Nanobody edits against a DUF4265 domain-containing protein

Target, a DUF4265 domain-containing protein from Actinomycetes: MGLTKIRFHLEVDEDGWPPAESEGLWAEPLGDGRFRVDNTPWFVRGISAEDTVKAAPGADGVLWFMETLERSGHQTIRVIPRTDGPLNGDQQLVLDAFAPLGVAGEGFSQALRIVALDIDRDADLAAVKKLCIDGEADGRWHYEEGSVTSEWLAI

Starting nanobody (VHH): DVQLVESGGGLVQAGGSLRLSCAASGFPVGKSPIYWGRQAPGKGREWVSDINFYLGETYYASSVKGRFTISRDNAKNTLYLQMNNLKPEDTALYYCVKEFHEDGEVKAVWGQGTQVTVSS

Predicted complex (target, then binder):
């Protein structure tokens, strides 16, 4: 129960994405300003669940991310189901599609309909990536690679 | 500061049409997560329609799909809901909602709403 929130600065582009200037992620303190990330980001790029990061209090007393110390090997994938496609914008159907591959995730926001997926080290990356690609090609969803490994990229 | 002001409601006979407006201030409608909801008398809130500002995709509750059309005018910073073929069950207070996604949380600001009453 020793989770704490680490804040990550977000760069908002000219189109307004992401619609926040910071994201908070829950993390387990490991000592000496080190933390293990406990959840999967909706917006932050380059961070995955179980990554070890360094964070420190800023002038405001809030813990701010400083750098990644060790990557966990998890992939972070974000999926938005299309309303003009077979899933009719339903975030649960995204979760249902990835569950047989052992991929867990969480839906976020009525207005954005983001599903953040955590793909652990033991996942069948080829099968997961194929599903991502096939779903985008057949109109089920848009997806993005929030944080992925070299192994994922080589597929 | 964020403010949402709905207008365009009224009394209309079944089969009629109304166009609702949500005038926004304090943020750009075309770059922000915003949607229409409604609340019928004695019932909970119901999501009605939204437009994904980043992808431009529109979403509709099954009860209104084909009859309602969401749109926006970025120059006027206004969100619209065109309601056609209105039914008595569409009677509700209609409001727009701006979501805030700061710090990994979803928080919302609501307009006061505009009443739509559909008589049979």
């Amino acid at each position: 129960m020793g989770l704490t929130k680490i804040r990550f600065h977000l760069e908002v582009d000219e189109d307004g994405w992401p619609p926040a200037e910071s994201e908070g992620l829950w993390a387990e303190p490991l000592g000496d300003g080190r933390f293990r990330v406990d959840n999967t980001p909706w917006f932050v790029r380059g961070i995955s669940a179980e990554d070890t990061v360094k964070a420190a209090p800023g002038a405001d007393g809030v813990l701010w991310f400083m750098e990644t110390l060790e990557r966990s090997g998890h992939q972070t994938i974000r999926v938005i189901p299309r309303t003009d496609g077979p899933l009719n914008g339903d975030q649960q159907l995204v979760l249902d599609a990835f569950a047989p591959l052992g991929v867990a995730g969480e839906g976020f926001s009525q207005a954005l309909r983001i599903v953040a997926l955590d793909i652990d080290r033991d996942a069948d990356l080829a099968a997961v990536k194929k599903l991502c690609i096939d779903g985008e090609a057949d109109g089920r969803w848009h997806y993005e690679e929030g944080s992925v490994t070299s192994e994922w990229l080589a597929i | 500061d964020v403010q949402l002001v709905e207008s365009g409601g009224g009394l209309v006979q079944a089969g009629g049409s109304l166009r609702l407006s949500c005038a926004a201030s304090g943020f750009p409608v075309g770059k922000s997560p915003i949607y229409w909801g409604r609340q019928a008398p004695g019932k909970g809130r119901e999501w009605v329609s939204d437009i994904n500002f980043y992808l431009g995709e529109t979403y509709y509750a099954s009860s209104v799909k084909g009859r309602f059309t969401i749109s926006r005018d970025n120059a006027k910073n206004t969100l619209y809901l065109q309601m056609n073929n209105l039914k008595p069950e569409d009677t509700a207070l209609y409001y727009c909602v701006k979501e805030f996604h700061e710090d990994g949380e979803v928080k919302a600001v609501w307009g006061q709403g505009t009443q739509v009453t559909v008589s049979s």

The site combined a target loop running from Glu14 to Ala20, a largely hydrophobic patch around Pro19, Phe43, Phe108 and Leu112, and a flank formed by Ile80, Arg82, Thr83, Asp84 and His142. Target Lys5, Arg7 and Arg113 added positive charge. Numbering is sequential along each chain and follows no antibody scheme.

Nothing here was measured: structures and outcomes alike came from a prediction model. Each variant was built on the best design so far, called the template, and compared with it. All edits were to the binder.

1. In this model, Asn52→Phe appeared to leave the binder far worse at binding the target. This CDR2 asparagine had only grazed target Leu112, and with phenylalanine no reliable complex emerged. There may have been too little room for a ring.

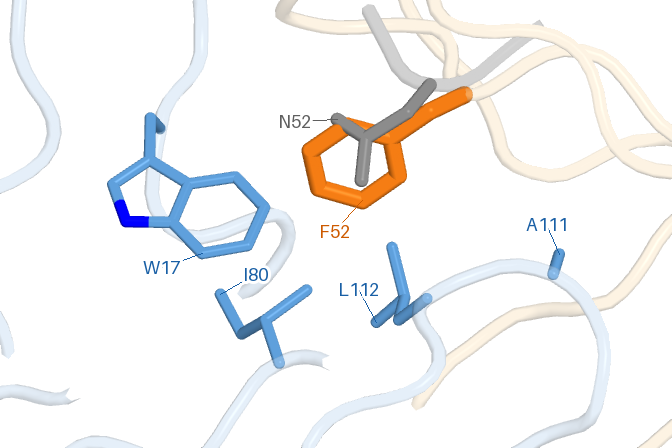
Asn52→Phe, with the old side chain gray, the new one orange, and target Trp17, Ile80, Ala111 and Leu112 blue. Throughout, dashed lines are the polar contacts of just the one model drawn; the text counts only contacts that most of the models share.

2. What Pro33→Tyr did to predicted binding was reduce it sharply. The CDR1 proline had rested against target Pro19, whereas the variant could not be placed with confidence. Added bulk or the loss of proline's backbone constraint could have been responsible.

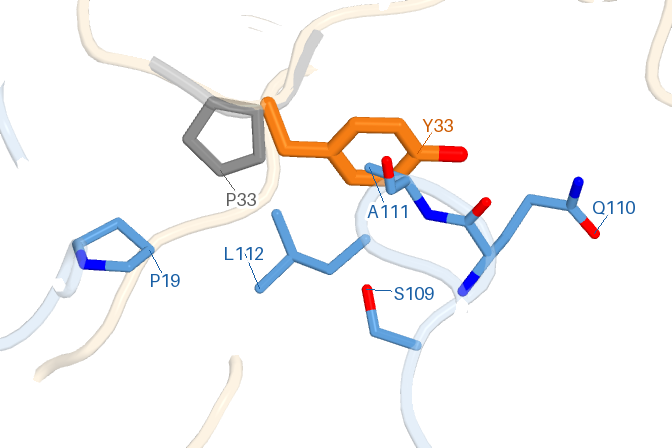
Pro33→Tyr overlaid on the template's pose, near target Pro19 and Ser109 to Leu112.

3. Tyr54→Phe/Glu57→Met likely disfavored complex formation. In CDR2, Tyr54 had lain against target Trp17, while Glu57 made a salt bridge to target Arg82 and a hydrogen bond to His142. The variant's pose was uncertain. Losing the carboxylate was a plausible cost, but the two edits were not separated.

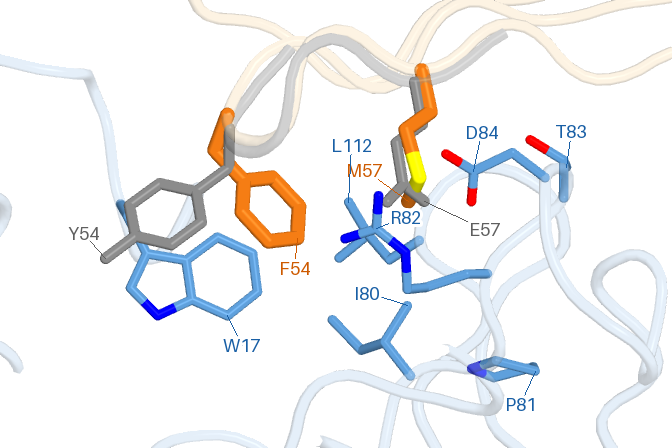
Tyr54→Phe/Glu57→Met near target Trp17, Arg82, Thr83 and Asp84.

4. His101→Tyr appeared to make the modelled binder better at binding. Both CDR3 side chains packed against target Pro19, Phe43, Phe108 and Leu112 and hydrogen-bonded to Ser109, so the larger ring perhaps filled the same patch more fully. Nearby, binder Gly104 gained a backbone hydrogen bond to target Trp42, while binder Glu102 lost its bonds to target Ser22. This variant became the template.

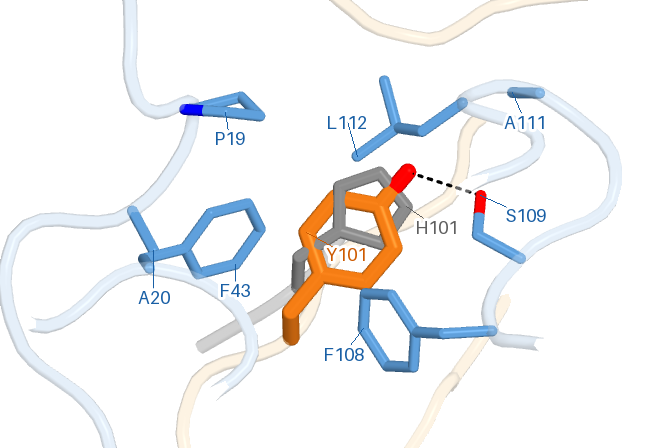
His101→Tyr among target Pro19, Phe43, Phe108, Ser109 and Leu112.

5. The predicted effect of Glu99→Met was a large reduction in binding. This CDR3 glutamate had hydrogen-bonded to target Ser109 and the backbone of Gln110 and Ala111. Methionine is a poor hydrogen-bond acceptor, which may explain why no dependable pose was found.

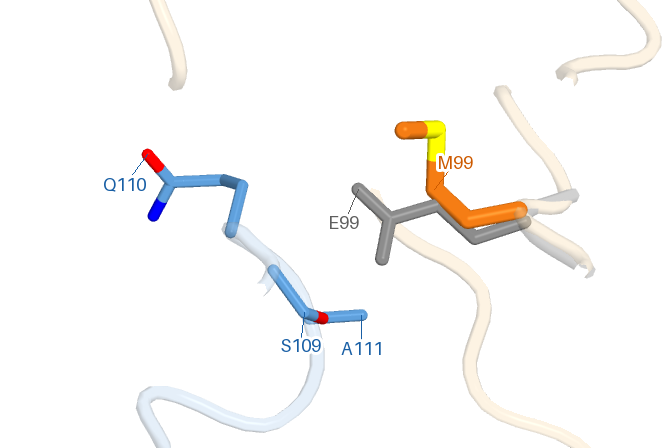
Glu99→Met overlaid on the template's pose, beside target Ser109, Gln110 and Ala111.

6. Leu55→Phe likely favored complex formation strongly. The CDR2 leucine had hardly reached target His142, but phenylalanine packed against it, plausibly because a broad, flat ring suited the imidazole. Binder Phe53 also gained contact with target Leu112, binder Tyr54 met target Asp15, and binder Glu57 recovered its salt bridge to target Arg82. The template now carried Phe55 and Tyr101.

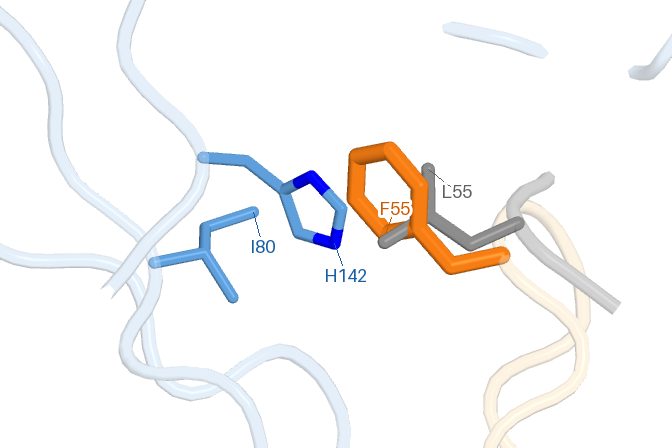
Leu55→Phe beside target Ile80 and His142.

7. In this model, Phe55→Gly/Tyr101→Phe left the binder much worse at binding. Gly55 kept no stable contact where the ring had met target His142. Phe101 stayed on the hydrophobic patch but lacked the hydrogen bond to target Ser109, and the salt bridge to target Arg82 also disappeared. Either edit could have done the damage.

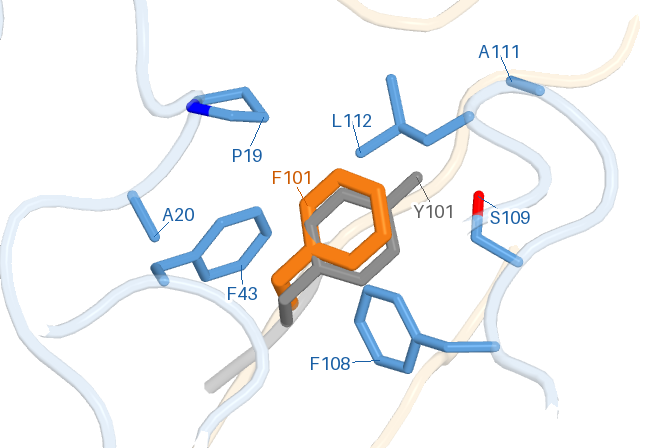
Tyr101→Phe among target Pro19, Phe43, Phe108 and Ser109.

8. What Tyr54→Ala did to computed binding was cut it substantially. Alanine still touched target Trp17 but no longer reached Asp15, and binder Glu57 lost bonds to target Arg82, Thr83 and His142. A longer side chain here may have helped seat the whole of CDR2.

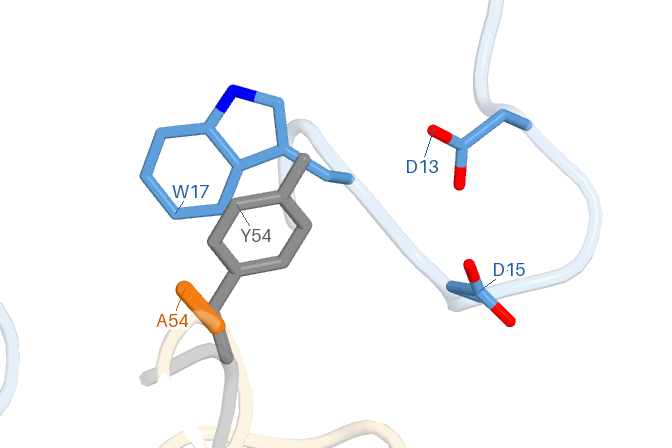
Tyr54→Ala near target Asp13, Asp15 and Trp17.

9. Tyr101→Arg likely disfavored complex formation heavily. Tyrosine's ring had sat among target Pro19, Phe43, Phe108 and Leu112, and the arginine variant had no trustworthy placement. A flexible, charged side chain was probably a poor match for those nonpolar neighbors.

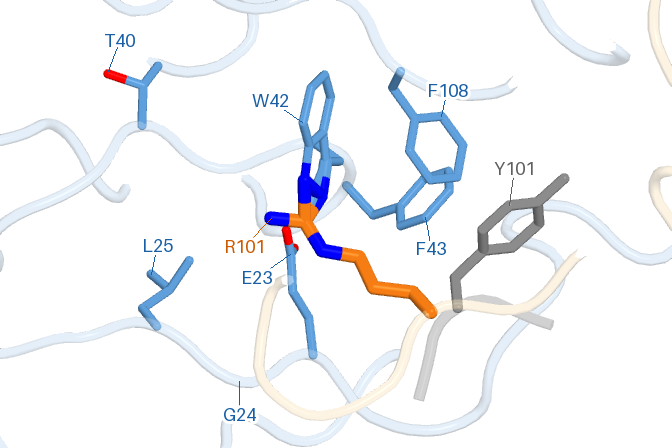
Tyr101→Arg with target Glu23, Trp42, Phe43 and Phe108.

10. Pro33→Trp appeared to leave the binder far worse at binding in the model. Proline's contact with target Pro19 gave way to an unresolved complex. As with tyrosine, this suggested that a large aromatic could not stand in for the compact, rigid residue.

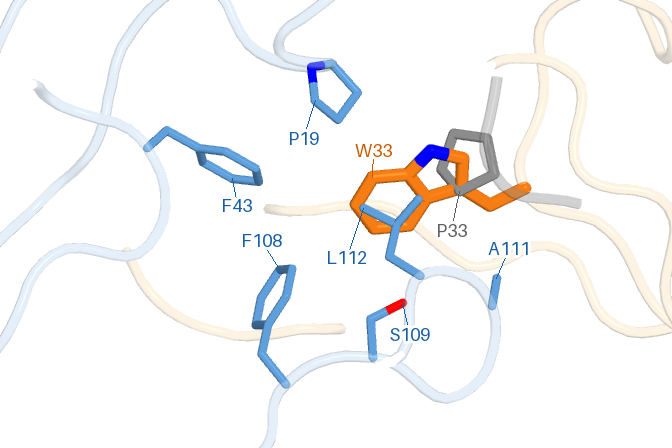
Pro33→Trp near target Pro19, Phe43, Phe108 and Leu112.

11. Relative to the template, Pro33→Gly/Glu57→Gln greatly reduced predicted binding. Pro33 had touched target Pro19, and Glu57 had bonded to target Arg82, Thr83 and His142. The variant gave no convincing pose. A looser CDR1, the missing negative charge, or both could account for that.

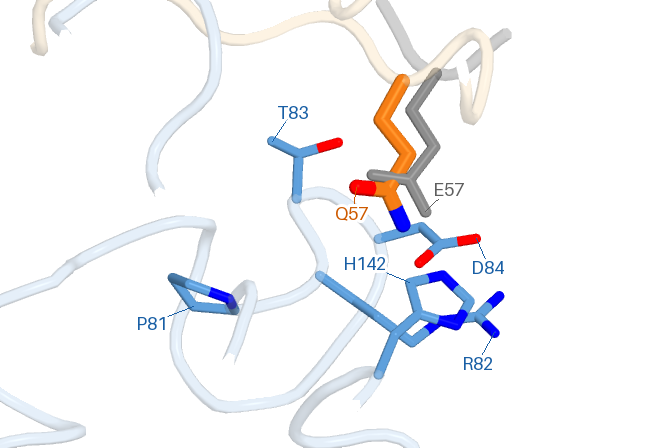
Glu57→Gln beside target Arg82, Thr83, Asp84 and His142.

12. Phe55→Ser/Tyr101→Leu likely made complex formation much less favorable. The pair removed one ring from target His142 and another from the hydrophobic patch, along with the hydroxyl suited to target Ser109. The new contacts were too uncertain to read, and neither edit could be singled out.

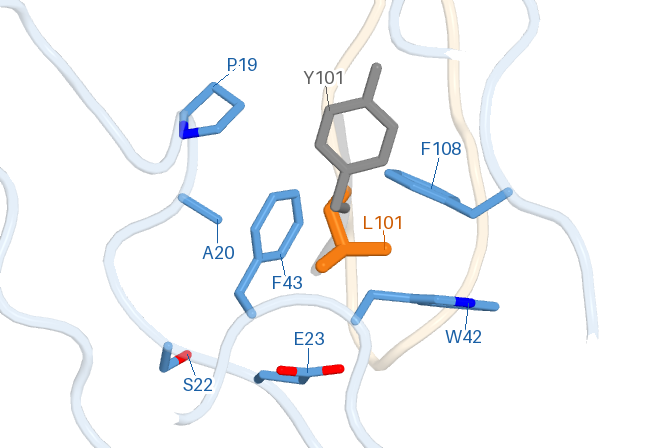
Tyr101→Leu near target Pro19, Trp42, Phe43 and Phe108.

13. In this model, Phe55→Tyr/Glu57→Arg produced a far poorer binder, with no well-defined pose. Arginine put a positive charge where glutamate had paired with target Arg82, so repulsion was a reasonable suspect. The hydroxyl added to the ring facing target His142 might also have contributed.

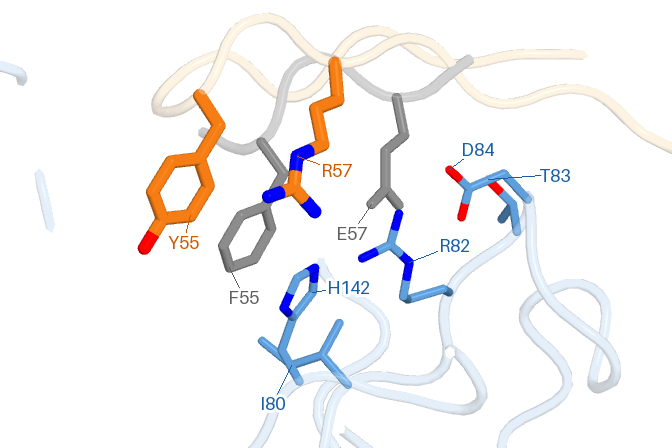
Phe55→Tyr/Glu57→Arg near target Ile80, Arg82, Asp84 and His142.

14. What Pro33→His/Tyr101→Met did to expected binding was lower it steeply. Both original residues had contacted target Pro19, and the model could not settle on an arrangement for the variant. Methionine offered neither ring nor hydroxyl, though replacing the proline might have been enough alone.

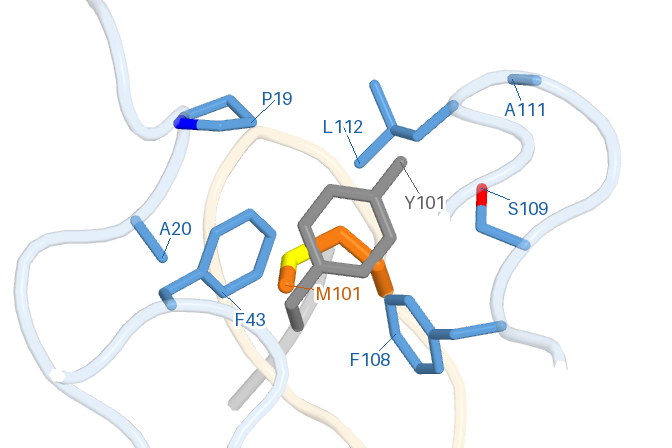
Tyr101→Met among target Pro19, Phe43, Phe108 and Leu112.

15. Tyr54→Lys/Thr58→Ile likely favored complex formation. Lys54 kept the contact with target Trp17 but not Asp15, and Ile58, also in CDR2, retained threonine's backbone hydrogen bond to target Thr83. Packing shifted elsewhere: binder Trp47 gained target Ala111 and binder Glu57 gained target Asp84 and His142, while binder Tyr35 and Phe53 lost target Gln110 and Leu112, respectively. Lysine may have suited the acidic loop around Trp17, but it formed no salt bridge, and the contacts gave no clear explanation. Both edits entered the template.

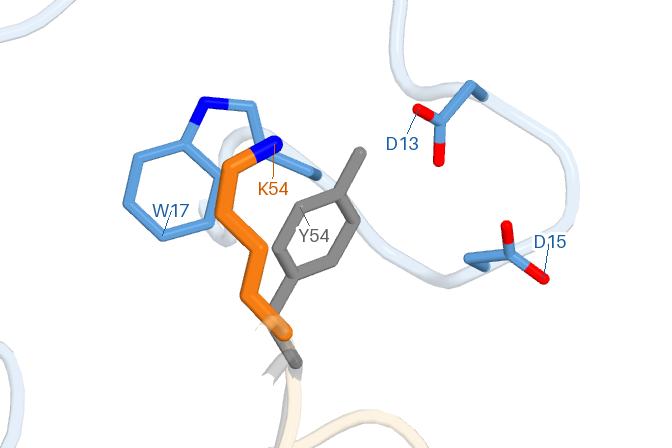
Tyr54→Lys near target Asp13, Asp15 and Trp17.

16. Phe55→Leu/Val106→Ile appeared to leave modelled binding much weaker. Phe55 had lain against target Ile80 and His142, and Val106 in CDR3 against target Phe108 and Ser109. The variant could not be reliably positioned. Undoing the earlier gain at position 55 probably mattered, though Ile106 was never tested alone.

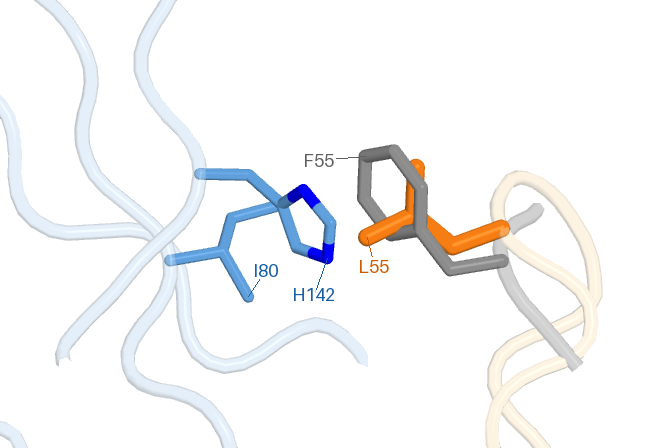
Phe55→Leu beside target Ile80 and His142.

17. Phe53→Tyr did essentially nothing to predicted binding. The CDR2 ring stayed against target Gly16 and Trp17, gaining a hydrogen bond to the Gly16 backbone while losing contact with Pro19. Those changes may have cancelled out, and the template kept Phe53.

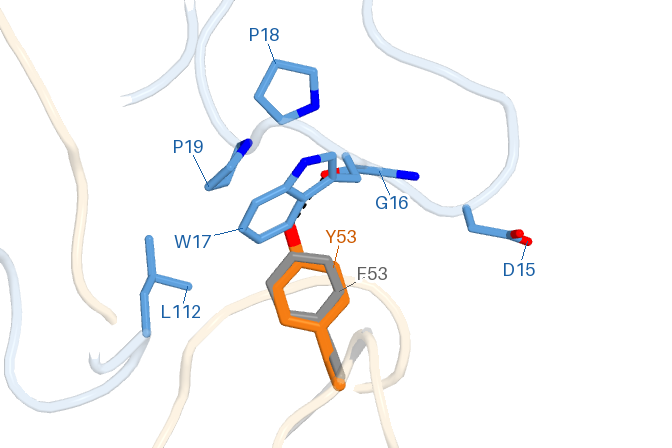
Phe53→Tyr near target Gly16, Trp17 and Pro19.

18. Tyr101→Val likely disfavored complex formation by a wide margin. Valine still met target Phe43 and Phe108 but lost Pro19, Leu112 and Ser109, including the hydrogen bond. It seemed too short to span the patch, despite being hydrophobic.

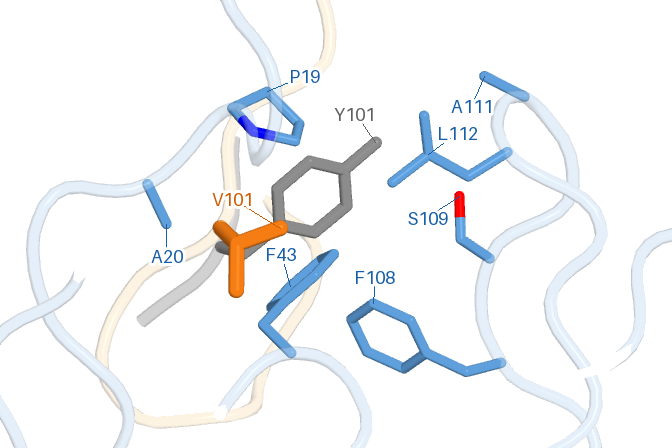
Tyr101→Val among target Pro19, Phe43, Phe108, Ser109 and Leu112.

The best design overall was variant 15, carrying Tyr54→Lys/Leu55→Phe/Thr58→Ile/His101→Tyr. It was predicted to bind far better than the starting nanobody, with a confidently modelled interface.

Final sequence: DVQLVESGGGLVQAGGSLRLSCAASGFPVGKSPIYWGRQAPGKGREWVSDINFKFGEIYYASSVKGRFTISRDNAKNTLYLQMNNLKPEDTALYYCVKEFYEDGEVKAVWGQGTQVTVSS

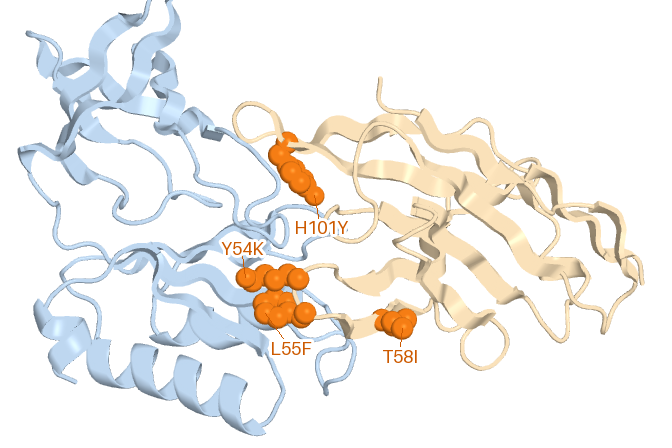
The final complex, with the target pale blue, the binder pale orange and side chains that differ from the start as orange spheres.

For this target, the predictions favored two aromatic anchors on the binder, each supported by a single edit. Tyr101 spanned target Pro19, Phe43, Phe108 and Leu112 while hydrogen-bonding to Ser109, and Phe55 covered target Ile80 and His142. They also favored keeping binder Glu99 as a hydrogen-bond partner for target Ser109, and probably binder Glu57 opposite target Arg82, although that glutamate was only ever changed alongside another residue.

Against target Trp17, binder position 53 accepted phenylalanine or tyrosine, and position 54 seemed to need length, supplied by tyrosine or by lysine in the company of Ile58. The predictions argued against replacing binder Pro33, placing a bulky ring at 52, shrinking 54 or 55, making 99 nonpolar, or putting a small or positively charged side chain at 101.